User: My starting design is an 82-residue minibinder against the U6 snRNA-associated Sm-like protein LSm6 from an unclassified Yarrowia. How does it sit?

Target: MSSTDKVRYDPSSFLGEISGKKVNVRVSTGTTFSGVLQSVDGYMSIVLENAEELVDDKVVGIYDDDVFIRGNNVLYVAAADK

Starting binder: SEEAMRAEYRRLREAMIEAAEAILKRMRELGLTDSEEYKNVERFLEYLEMYGIESPQMAFILIVIFGIYASEAEQLIAKAEQ

Here is the predicted structure of the unmutated complex.
């Protein structure tokens, strides 16, 4: 049973490892969404849970529902501090 | 064009490889090779060295994964340098 090692070289296993991490997603409009990564899929989308919208490090929006970010709007994704 | 898109994917892959190698080198210099951050970047670099980027969907997924792993590693590097 060495399937675990094989899974580590598959993009889907990497997605599993980053699921649940708090991330900052910078979008083309210049704002940042900070939230818990729920999914990244092959349709070039990111879903964040408990997301906050930030402008100049200030919260300007808080979202009760999941936030959907289309991949073509994403400039970068980084692990959130803390 | 198809030719331009393949050239862009090749440049992206090469850029991520170069960045990952630099991160790992710095982490070795700082004695951080037992960290999860180091292991994540190392496994991801191994994946990049084995596989080309064949679609915009794959490119997006890999950018997200690398963004998270690289930023986690850089945060640890920053702590170690202080």
């Amino acid at each position: 049973m060495s399937s675990t090692d094989k899974v580590r070289y598959d993009p889907s296993s990497f997605l599993g490892e980053i699921s649940g991490k708090k991330v900052n997603v910078r979008v083309s409009t210049g704002t940042t969404f900070s939230g818990v990564l729920q999914s990244v899929d092959g349709y070039m989308s990111i879903v964040l849970e408990n997301a906050e919208e930030l402008v100049d490090d200030k919260v300007v929006g808080i979202y009760d529902d999941d936030v959907f970010i289309r991949g073509n709007n994403v400039l970068y994704v980084a692990a959130a501090d803390k | 064009s198809e030719e331009a898109m393949r050239a862009e994917y090749r440049r992206l892959r090469e850029a991520m490889i170069e960045a990952a190698e630099a991160i790992l080198k710095r982490m070795r210099e700082l004695g951080l090779t037992d960290s999860e951050e180091y292991k994540n970047v190392e496994r991801f670099l191994e994946y990049l060295e084995m596989y080309g980027i064949e679609s915009p969907q794959m490119a997006f997924i890999l950018i997200v994964i690398f963004g998270i792993y690289a930023s986690e590693a850089e945060q640890l590097i920053a702590k170690a340098e202080q």

Expert: The structures here are computed, as is every verdict on whether binding strengthens, weakens or holds. The binder's second helix rests R43, F44 and Y47 against target F14, with R43 also forming a salt bridge to target E17. Its third helix does most of the packing: F60 nestles among target V40, M44, S45, I46, G71 and V74, while I61, V64, I65, I68 and Y69 cover a largely hydrophobic surface including target F14, L15, I18 and V77. Farther along, E72 pairs with target K21, and S71 and Q75 hydrogen-bond to the backbone of target A79.

This design is the first reference, meaning the best so far, on which each variant is built and against which it is judged.

User: What happens with N40->D, R43->K and Q75->E in the binder?

Expert: N40 grazes target E17, R43 touches target F14 and E17, and Q75 bonds to target A79. The modelled interface deteriorates sharply, and no reliable pose emerges. An aspartate near target E17 could be repelled, but the three effects cannot be separated.

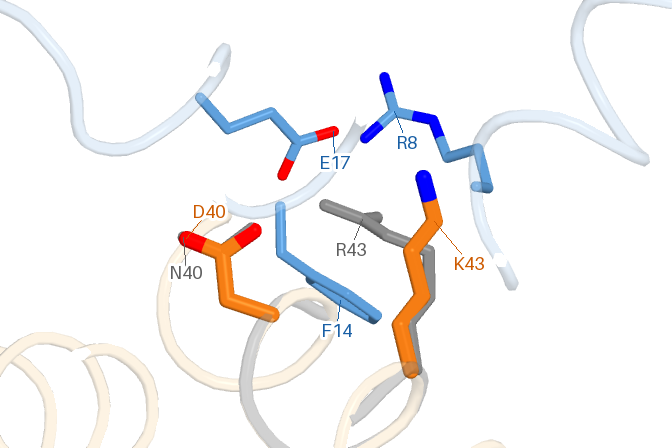
R43->K and N40->D, overlaid on the earlier pose near target R8, F14 and E17, with old side chains gray, new ones orange and target residues blue. Dashes in these pictures mark polar contacts in a single prediction; only those that persist from model to model count as bonds in the text.

User: And I61->E?

Expert: I61 packs against target L15 from the third helix. Here the modelled interface deteriorates severely, leaving the binder without a trustworthy placement. In this setting, the carboxylate probably loses its surrounding water without finding a partner.

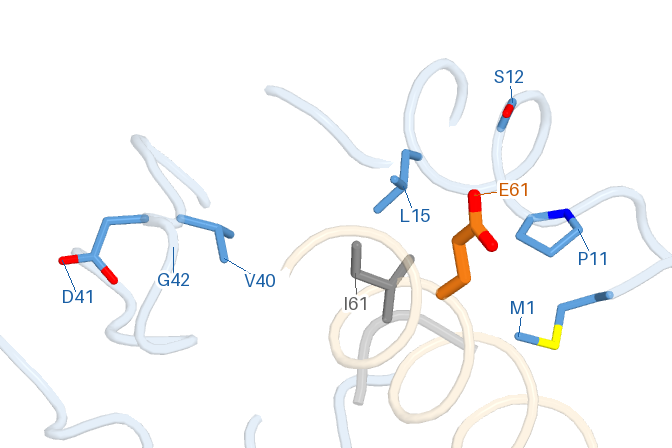
I61->E near target P11, L15, V40 and D41.

User: What about R43->Y?

Expert: R43 lies on target F14 and pairs with target E17. The result is a large deterioration, with no dependable pose. Tyrosine has neither arginine's positive charge nor its flexibility, and either might matter here.

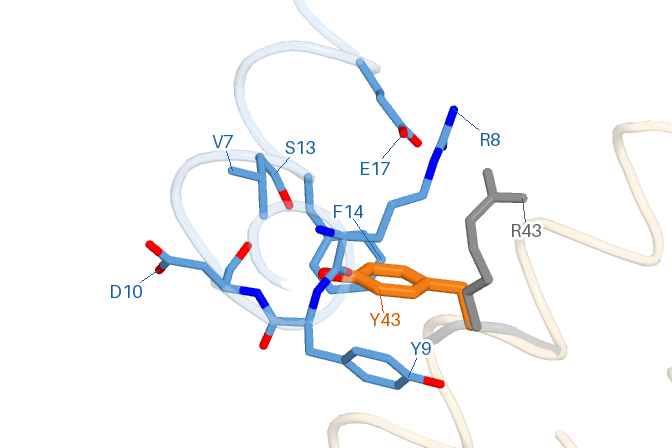
R43->Y, overlaid on the earlier pose near target Y9, F14 and E17.

User: How do F60->Y, E72->W and Q75->S fare together?

Expert: F60 fills the pocket around target I46, E72 pairs with target K21, and Q75 bonds to target A79. The modelled interface deteriorates greatly. Y60 loses target S45 and V74, W72 packs on target I18, K21 and A79 but cannot form the salt bridge, and S75 makes no lasting contact. Looser packing and lost polar links may both contribute.

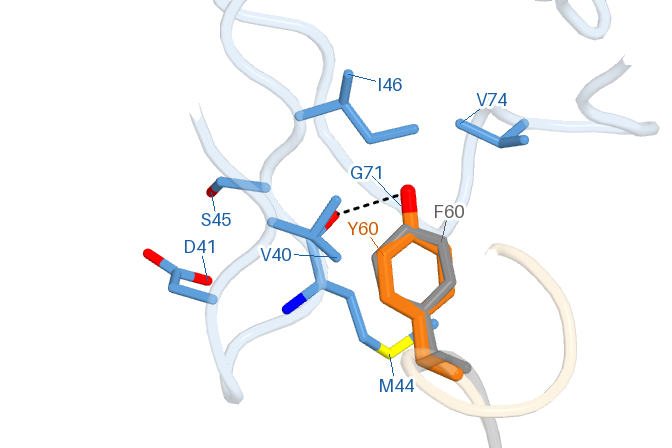
F60->Y among target V40, M44, I46, G71 and V74.

User: What does G67->F do?

Expert: G67, in the third helix, only brushes target V77, A78 and A79. The modelled interface improves, and this variant becomes the reference. F67 packs on target Y76 and V77, probably covering strand surface that glycine leaves open. Nearby, V64 trades target V77 for I46, and F60 loses target V74.

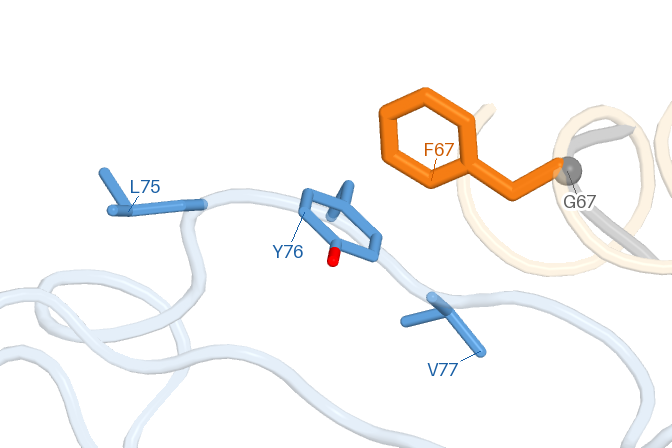
G67->F beside target L75, Y76 and V77.

User: Suppose the binder gets M58->H, F60->I and E72->V.

Expert: M58 touches target P11, F60 occupies its pocket, and E72 pairs with target K21. Together they bring a steep deterioration, and the pose becomes uncertain. Removing the aromatic ring or the acid could each hurt, though no substitution is isolated.

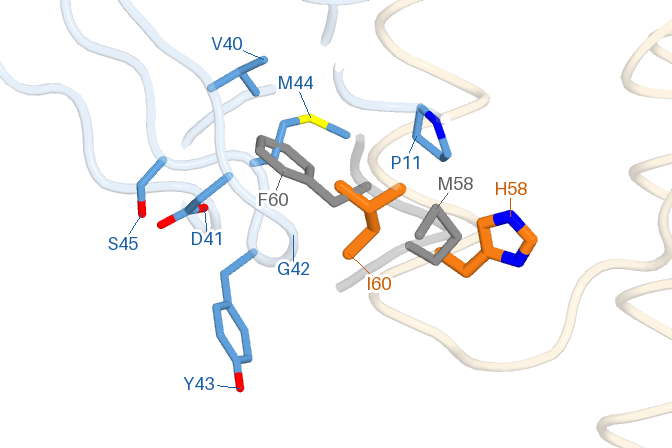
F60->I and M58->H near target P11, V40, M44 and S45.

User: What about binder Y9->L, M50->E and F67->G?

Expert: Binder Y9 and M50 have no persistent target contact in the reference, whereas F67 lies on target Y76 and V77. The modelled interface holds about level, so the reference stays. L9 and E50 remain uninvolved, and G67 gives up the ring's packing. F60 regains target V74 and I61 reaches target D41, which may compensate.

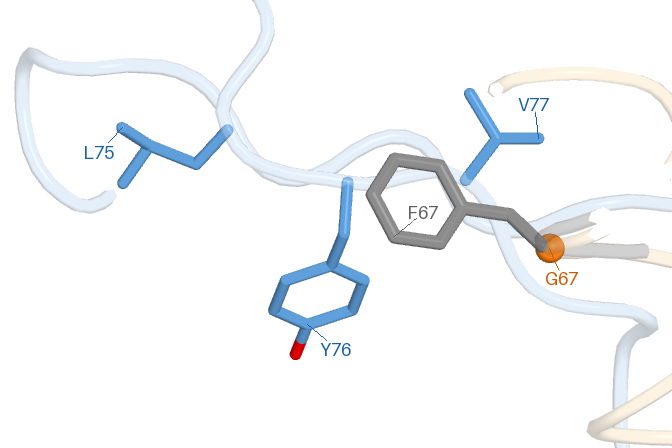
F67->G beside target L75, Y76 and V77.

User: And G52->E and S55->D with F67->G?

Expert: G52 and S55 sit in a binder loop without steady target contact, and F67 covers target Y76 and V77. Little changes overall, and the reference keeps F67. Neither new acid engages the target, while F60 recovers target V74 and V64 recovers target V77. Neighbours seem able to make up for the ring in some backgrounds.

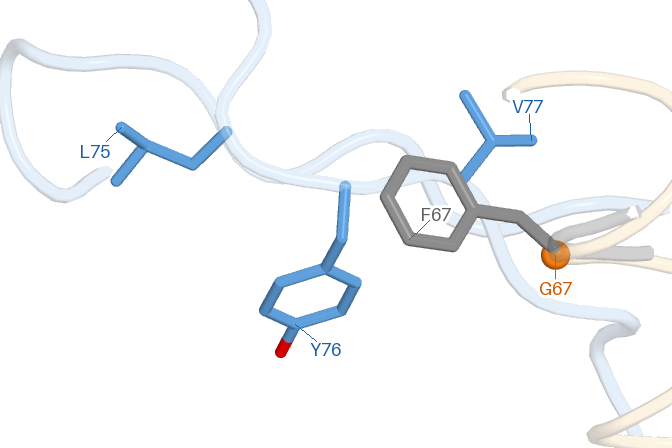
F67->G next to target L75, Y76 and V77.

User: What does I53->T do?

Expert: I53 is in the same loop and has no stable target contact. The modelled interface deteriorates. T53 makes none either, though V64 loses target I46 and I61 gains target D41 and G42. The contacts offer no clear explanation; isoleucine may support the binder's own fold.

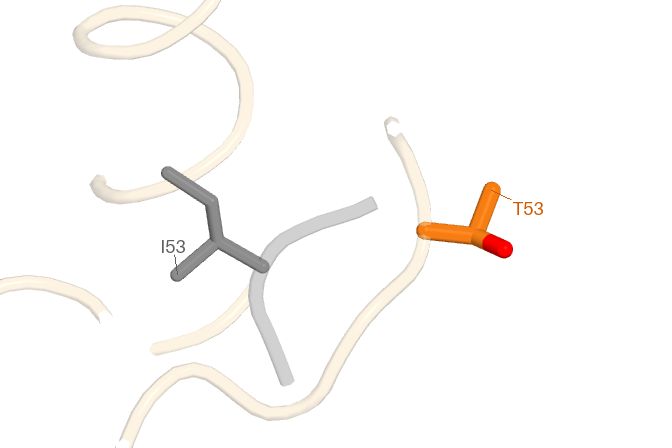
I53->T, with the old binder overlaid on the new pose and no target residue close enough to draw.

User: How about Y47->F, Y69->W and Q75->E?

Expert: Y47 packs on target Y9, P11 and F14. Y69 packs on target F14, E17 and I18 and hydrogen-bonds to E17, while Q75 bonds to the backbone of target A79. A large deterioration follows. F47 and W69 keep their packing partners, but the hydrogen bonds from positions 69 and 75 disappear, which plausibly contributes. Glutamate, unlike glutamine, cannot donate to a backbone carbonyl.

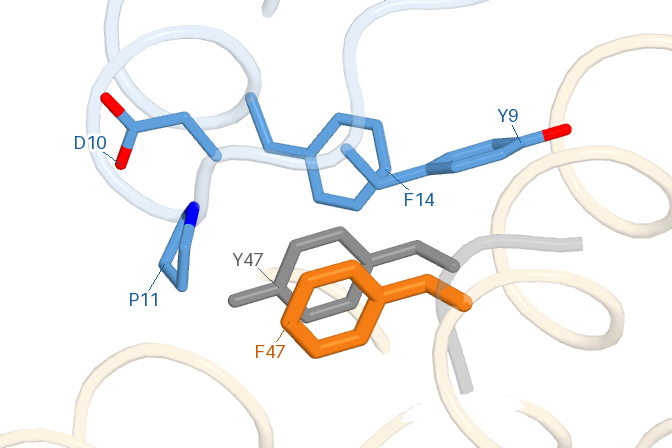
Y47->F against target Y9, P11 and F14.

User: And A22->K?

Expert: A22, in the first helix, has no regular contact with the target. The modelled interface is essentially unchanged, and the substitution is not kept. K22 also stays clear, so its charge presumably has little to act on.

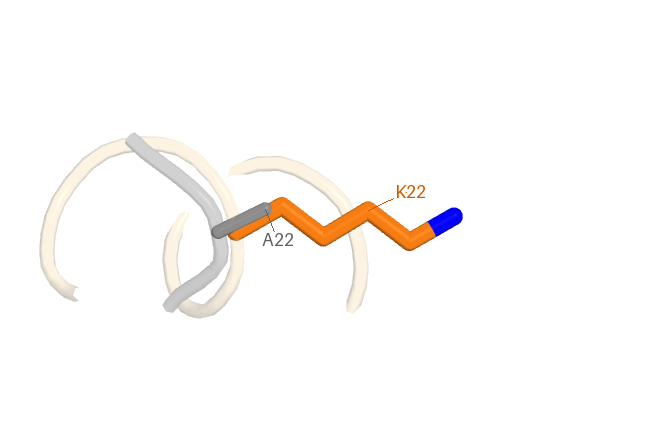
A22->K, with no target residue close enough to draw.

User: What comes of F60->Y, I61->L and K79->R?

Expert: F60 sits in its pocket, I61 touches target L15, and binder K79 skims target K82. This combination makes the modelled interface deteriorate. L61 spreads onto target P11, V40, D41 and G42, and R79 has no steady partner. Y60 keeps target V40 and M44 but loses S45, I46 and G71. Its hydroxyl may suit the pocket poorly, although tyrosine is not tested alone.

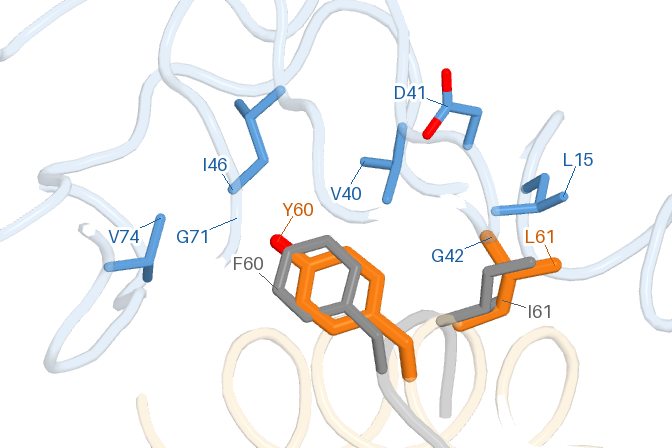
F60->Y and I61->L near target L15, V40, I46 and G71.

User: What about F60->L, L62->W and I65->V?

Expert: F60 reaches target I46 in the pocket, L62 just brushes target P11, and I65 spans target F14 and L15. The modelled interface deteriorates badly. L60 loses target I46, V65 loses target L15, and W62 finds no lasting contact. The smaller side chains probably underfill the hydrophobic surface, with their shares of the loss unknown.

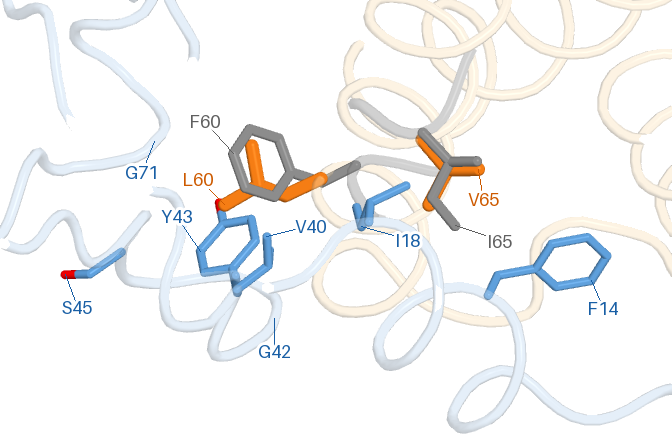
F60->L and I65->V near target F14, I18, V40 and S45.

User: And F60->T by itself?

Expert: F60 contacts target V40, M44, S45, I46 and G71. With threonine, the modelled interface deteriorates. T60 touches only the loop and strand edge at target G42, Y43 and M44, and a new hydrogen bond from Q57 to target Y43 does not make up the difference. This single substitution suggests that the pocket needs a large nonpolar side chain.

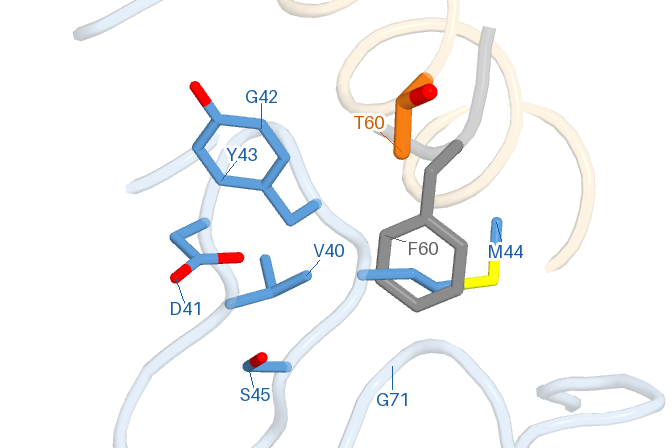
F60->T near target V40, G42, Y43 and M44.

User: What happens with M50->E, I63->R and F67->G?

Expert: M50 and I63 lack steady target contacts, and F67 packs on target Y76 and V77. The modelled interface improves, and all three substitutions enter the reference. R63 hydrogen-bonds to the backbone of target V74, while E50 stays uninvolved. F60 regains target V74, and V64 shifts from target V40 and I46 to V77.

Arginine's long side chain is well suited to donating to exposed backbone carbonyls. Since the other two substitutions were neutral alongside binder Y9->L, R63 is the likeliest contributor, though it is not isolated.

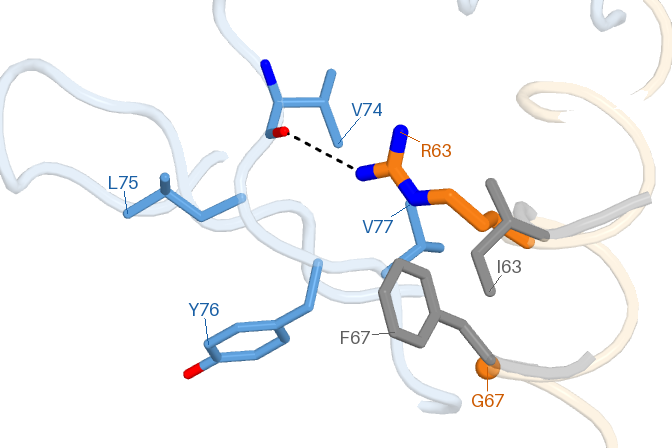
F67->G and I63->R along target V74, L75, Y76 and V77.

User: What does I65->M do?

Expert: I65 packs on target F14 and L15. The substitution makes the modelled interface deteriorate. M65 exchanges target L15 for I18, and both F44 and Y69 lose target F14. Isoleucine's compact, branched shape probably organizes this cluster better than flexible methionine.

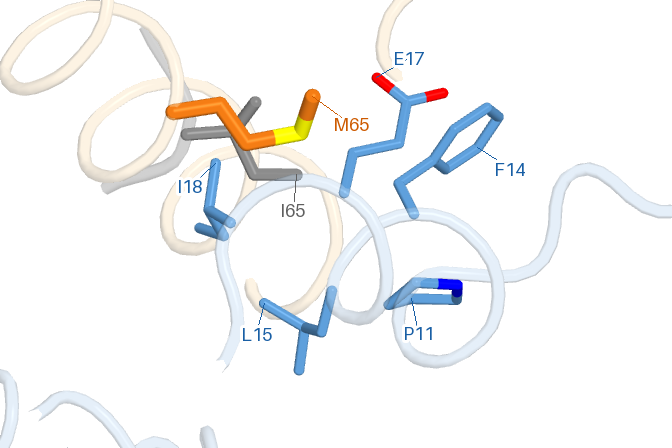
I65->M near target F14, L15 and I18.

User: How do E36->Q, R43->Y and I61->R fare?

Expert: E36 lies close to the like charge of target E17, R43 packs on target F14, and I61 touches target P11 and L15. The deterioration is large, and no convincing pose remains. R43->Y was already damaging alone, and R61 may crowd its site, so any relief from neutralizing E36 cannot be seen.

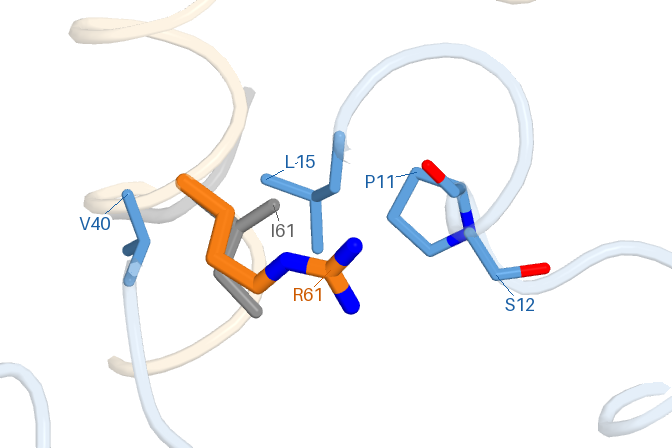
I61->R, overlaid on the earlier pose near target P11, L15 and V40.

User: What about D34->N, N40->R and Y47->F?

Expert: D34 is in a loop without steady target contact, N40 grazes target E17, and Y47 rests on target Y9 and F14. The modelled interface stays much the same, as does the choice of reference. N34 remains uninvolved, and F47 adds target D10 and P11. R40 forms a salt bridge with target E17 but also approaches the positive target K21, which may cancel the benefit.

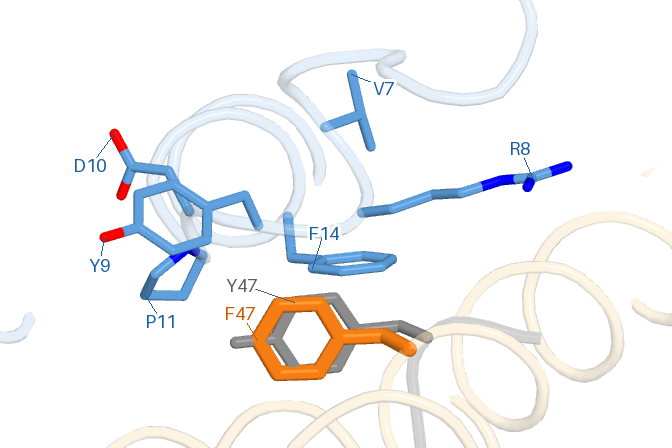
Y47->F near target Y9, D10, P11 and F14.

User: And A20->L, Y47->M and I61->E?

Expert: A20, in the first helix, makes no steady target contact. Y47 packs on target Y9 and F14, and I61 on target P11 and L15. The modelled interface improves, making this the reference. L20 stays off the target, and M47 keeps tyrosine's partners. E61 still packs on target L15 and now hydrogen-bonds to target Y9. Elsewhere, Y51 gains target R8, P56 gains target M44, and Q57 bonds to the backbone of target D41.

I61->E alone was very damaging in the starting design. Perhaps the more flexible M47 lets target Y9 meet the carboxylate, but the background differs too, so no single substitution earns the credit.

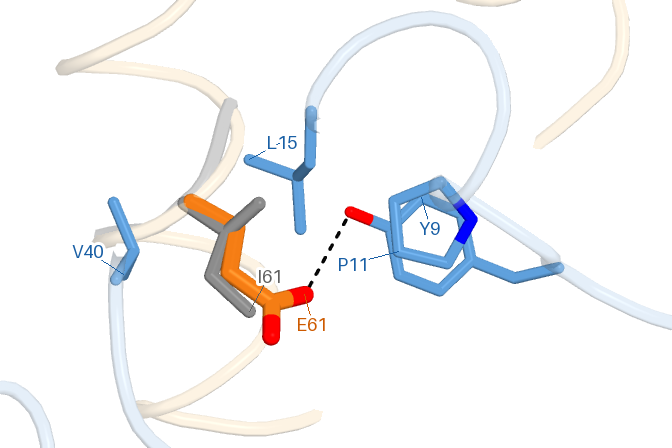
I61->E near target Y9, P11, L15 and V40.

User: Which design is best overall?

Expert: That last variant, whose modelled interface is confidently placed and far better than the start. It carries A20->L, Y47->M, M50->E, I61->E and I63->R, with position 67 back to glycine.

Final binder: SEEAMRAEYRRLREAMIEALEAILKRMRELGLTDSEEYKNVERFLEMLEEYGIESPQMAFELRVIFGIYASEAEQLIAKAEQ

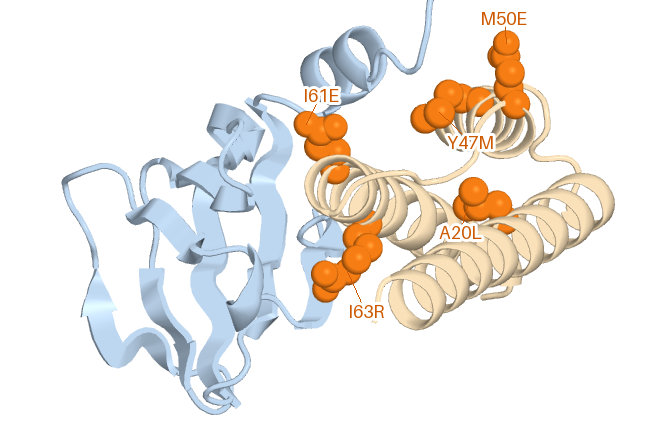
The whole final complex, with the target pale blue, the binder pale orange and side chains that differ from the start as orange spheres.

User: So what does this target want from a binder?

Expert: The predictions favor a helix with well-fitted hydrophobic side chains: phenylalanine at 60 in the pocket around target V40, M44 and I46, isoleucine at 65 on target F14 and L15, and the untested V64 and I68 by target V77. On the neighbouring helix, they favor keeping R43 and F44 on target F14, with an aromatic residue or methionine at 47.

Around that core, the best model uses polar side chains with definite partners: R63 to the backbone of target V74 and L75, Q57 to that of target D41 and M44, Y69 to target E17, E72 to target K21, and S71 and Q75 to the backbone of target A79. Glutamate at 61 is favored only in the setting where it reaches target Y9. Phenylalanine at 67 can help but is dispensable.

The predictions argue against shrinking F60 or making it polar, tyrosine at 43, methionine at 65 and threonine at loop position 53. They also disfavor burying an unpartnered charge and, less certainly because those substitutions came in groups, giving up the polar links at 69, 72 and 75.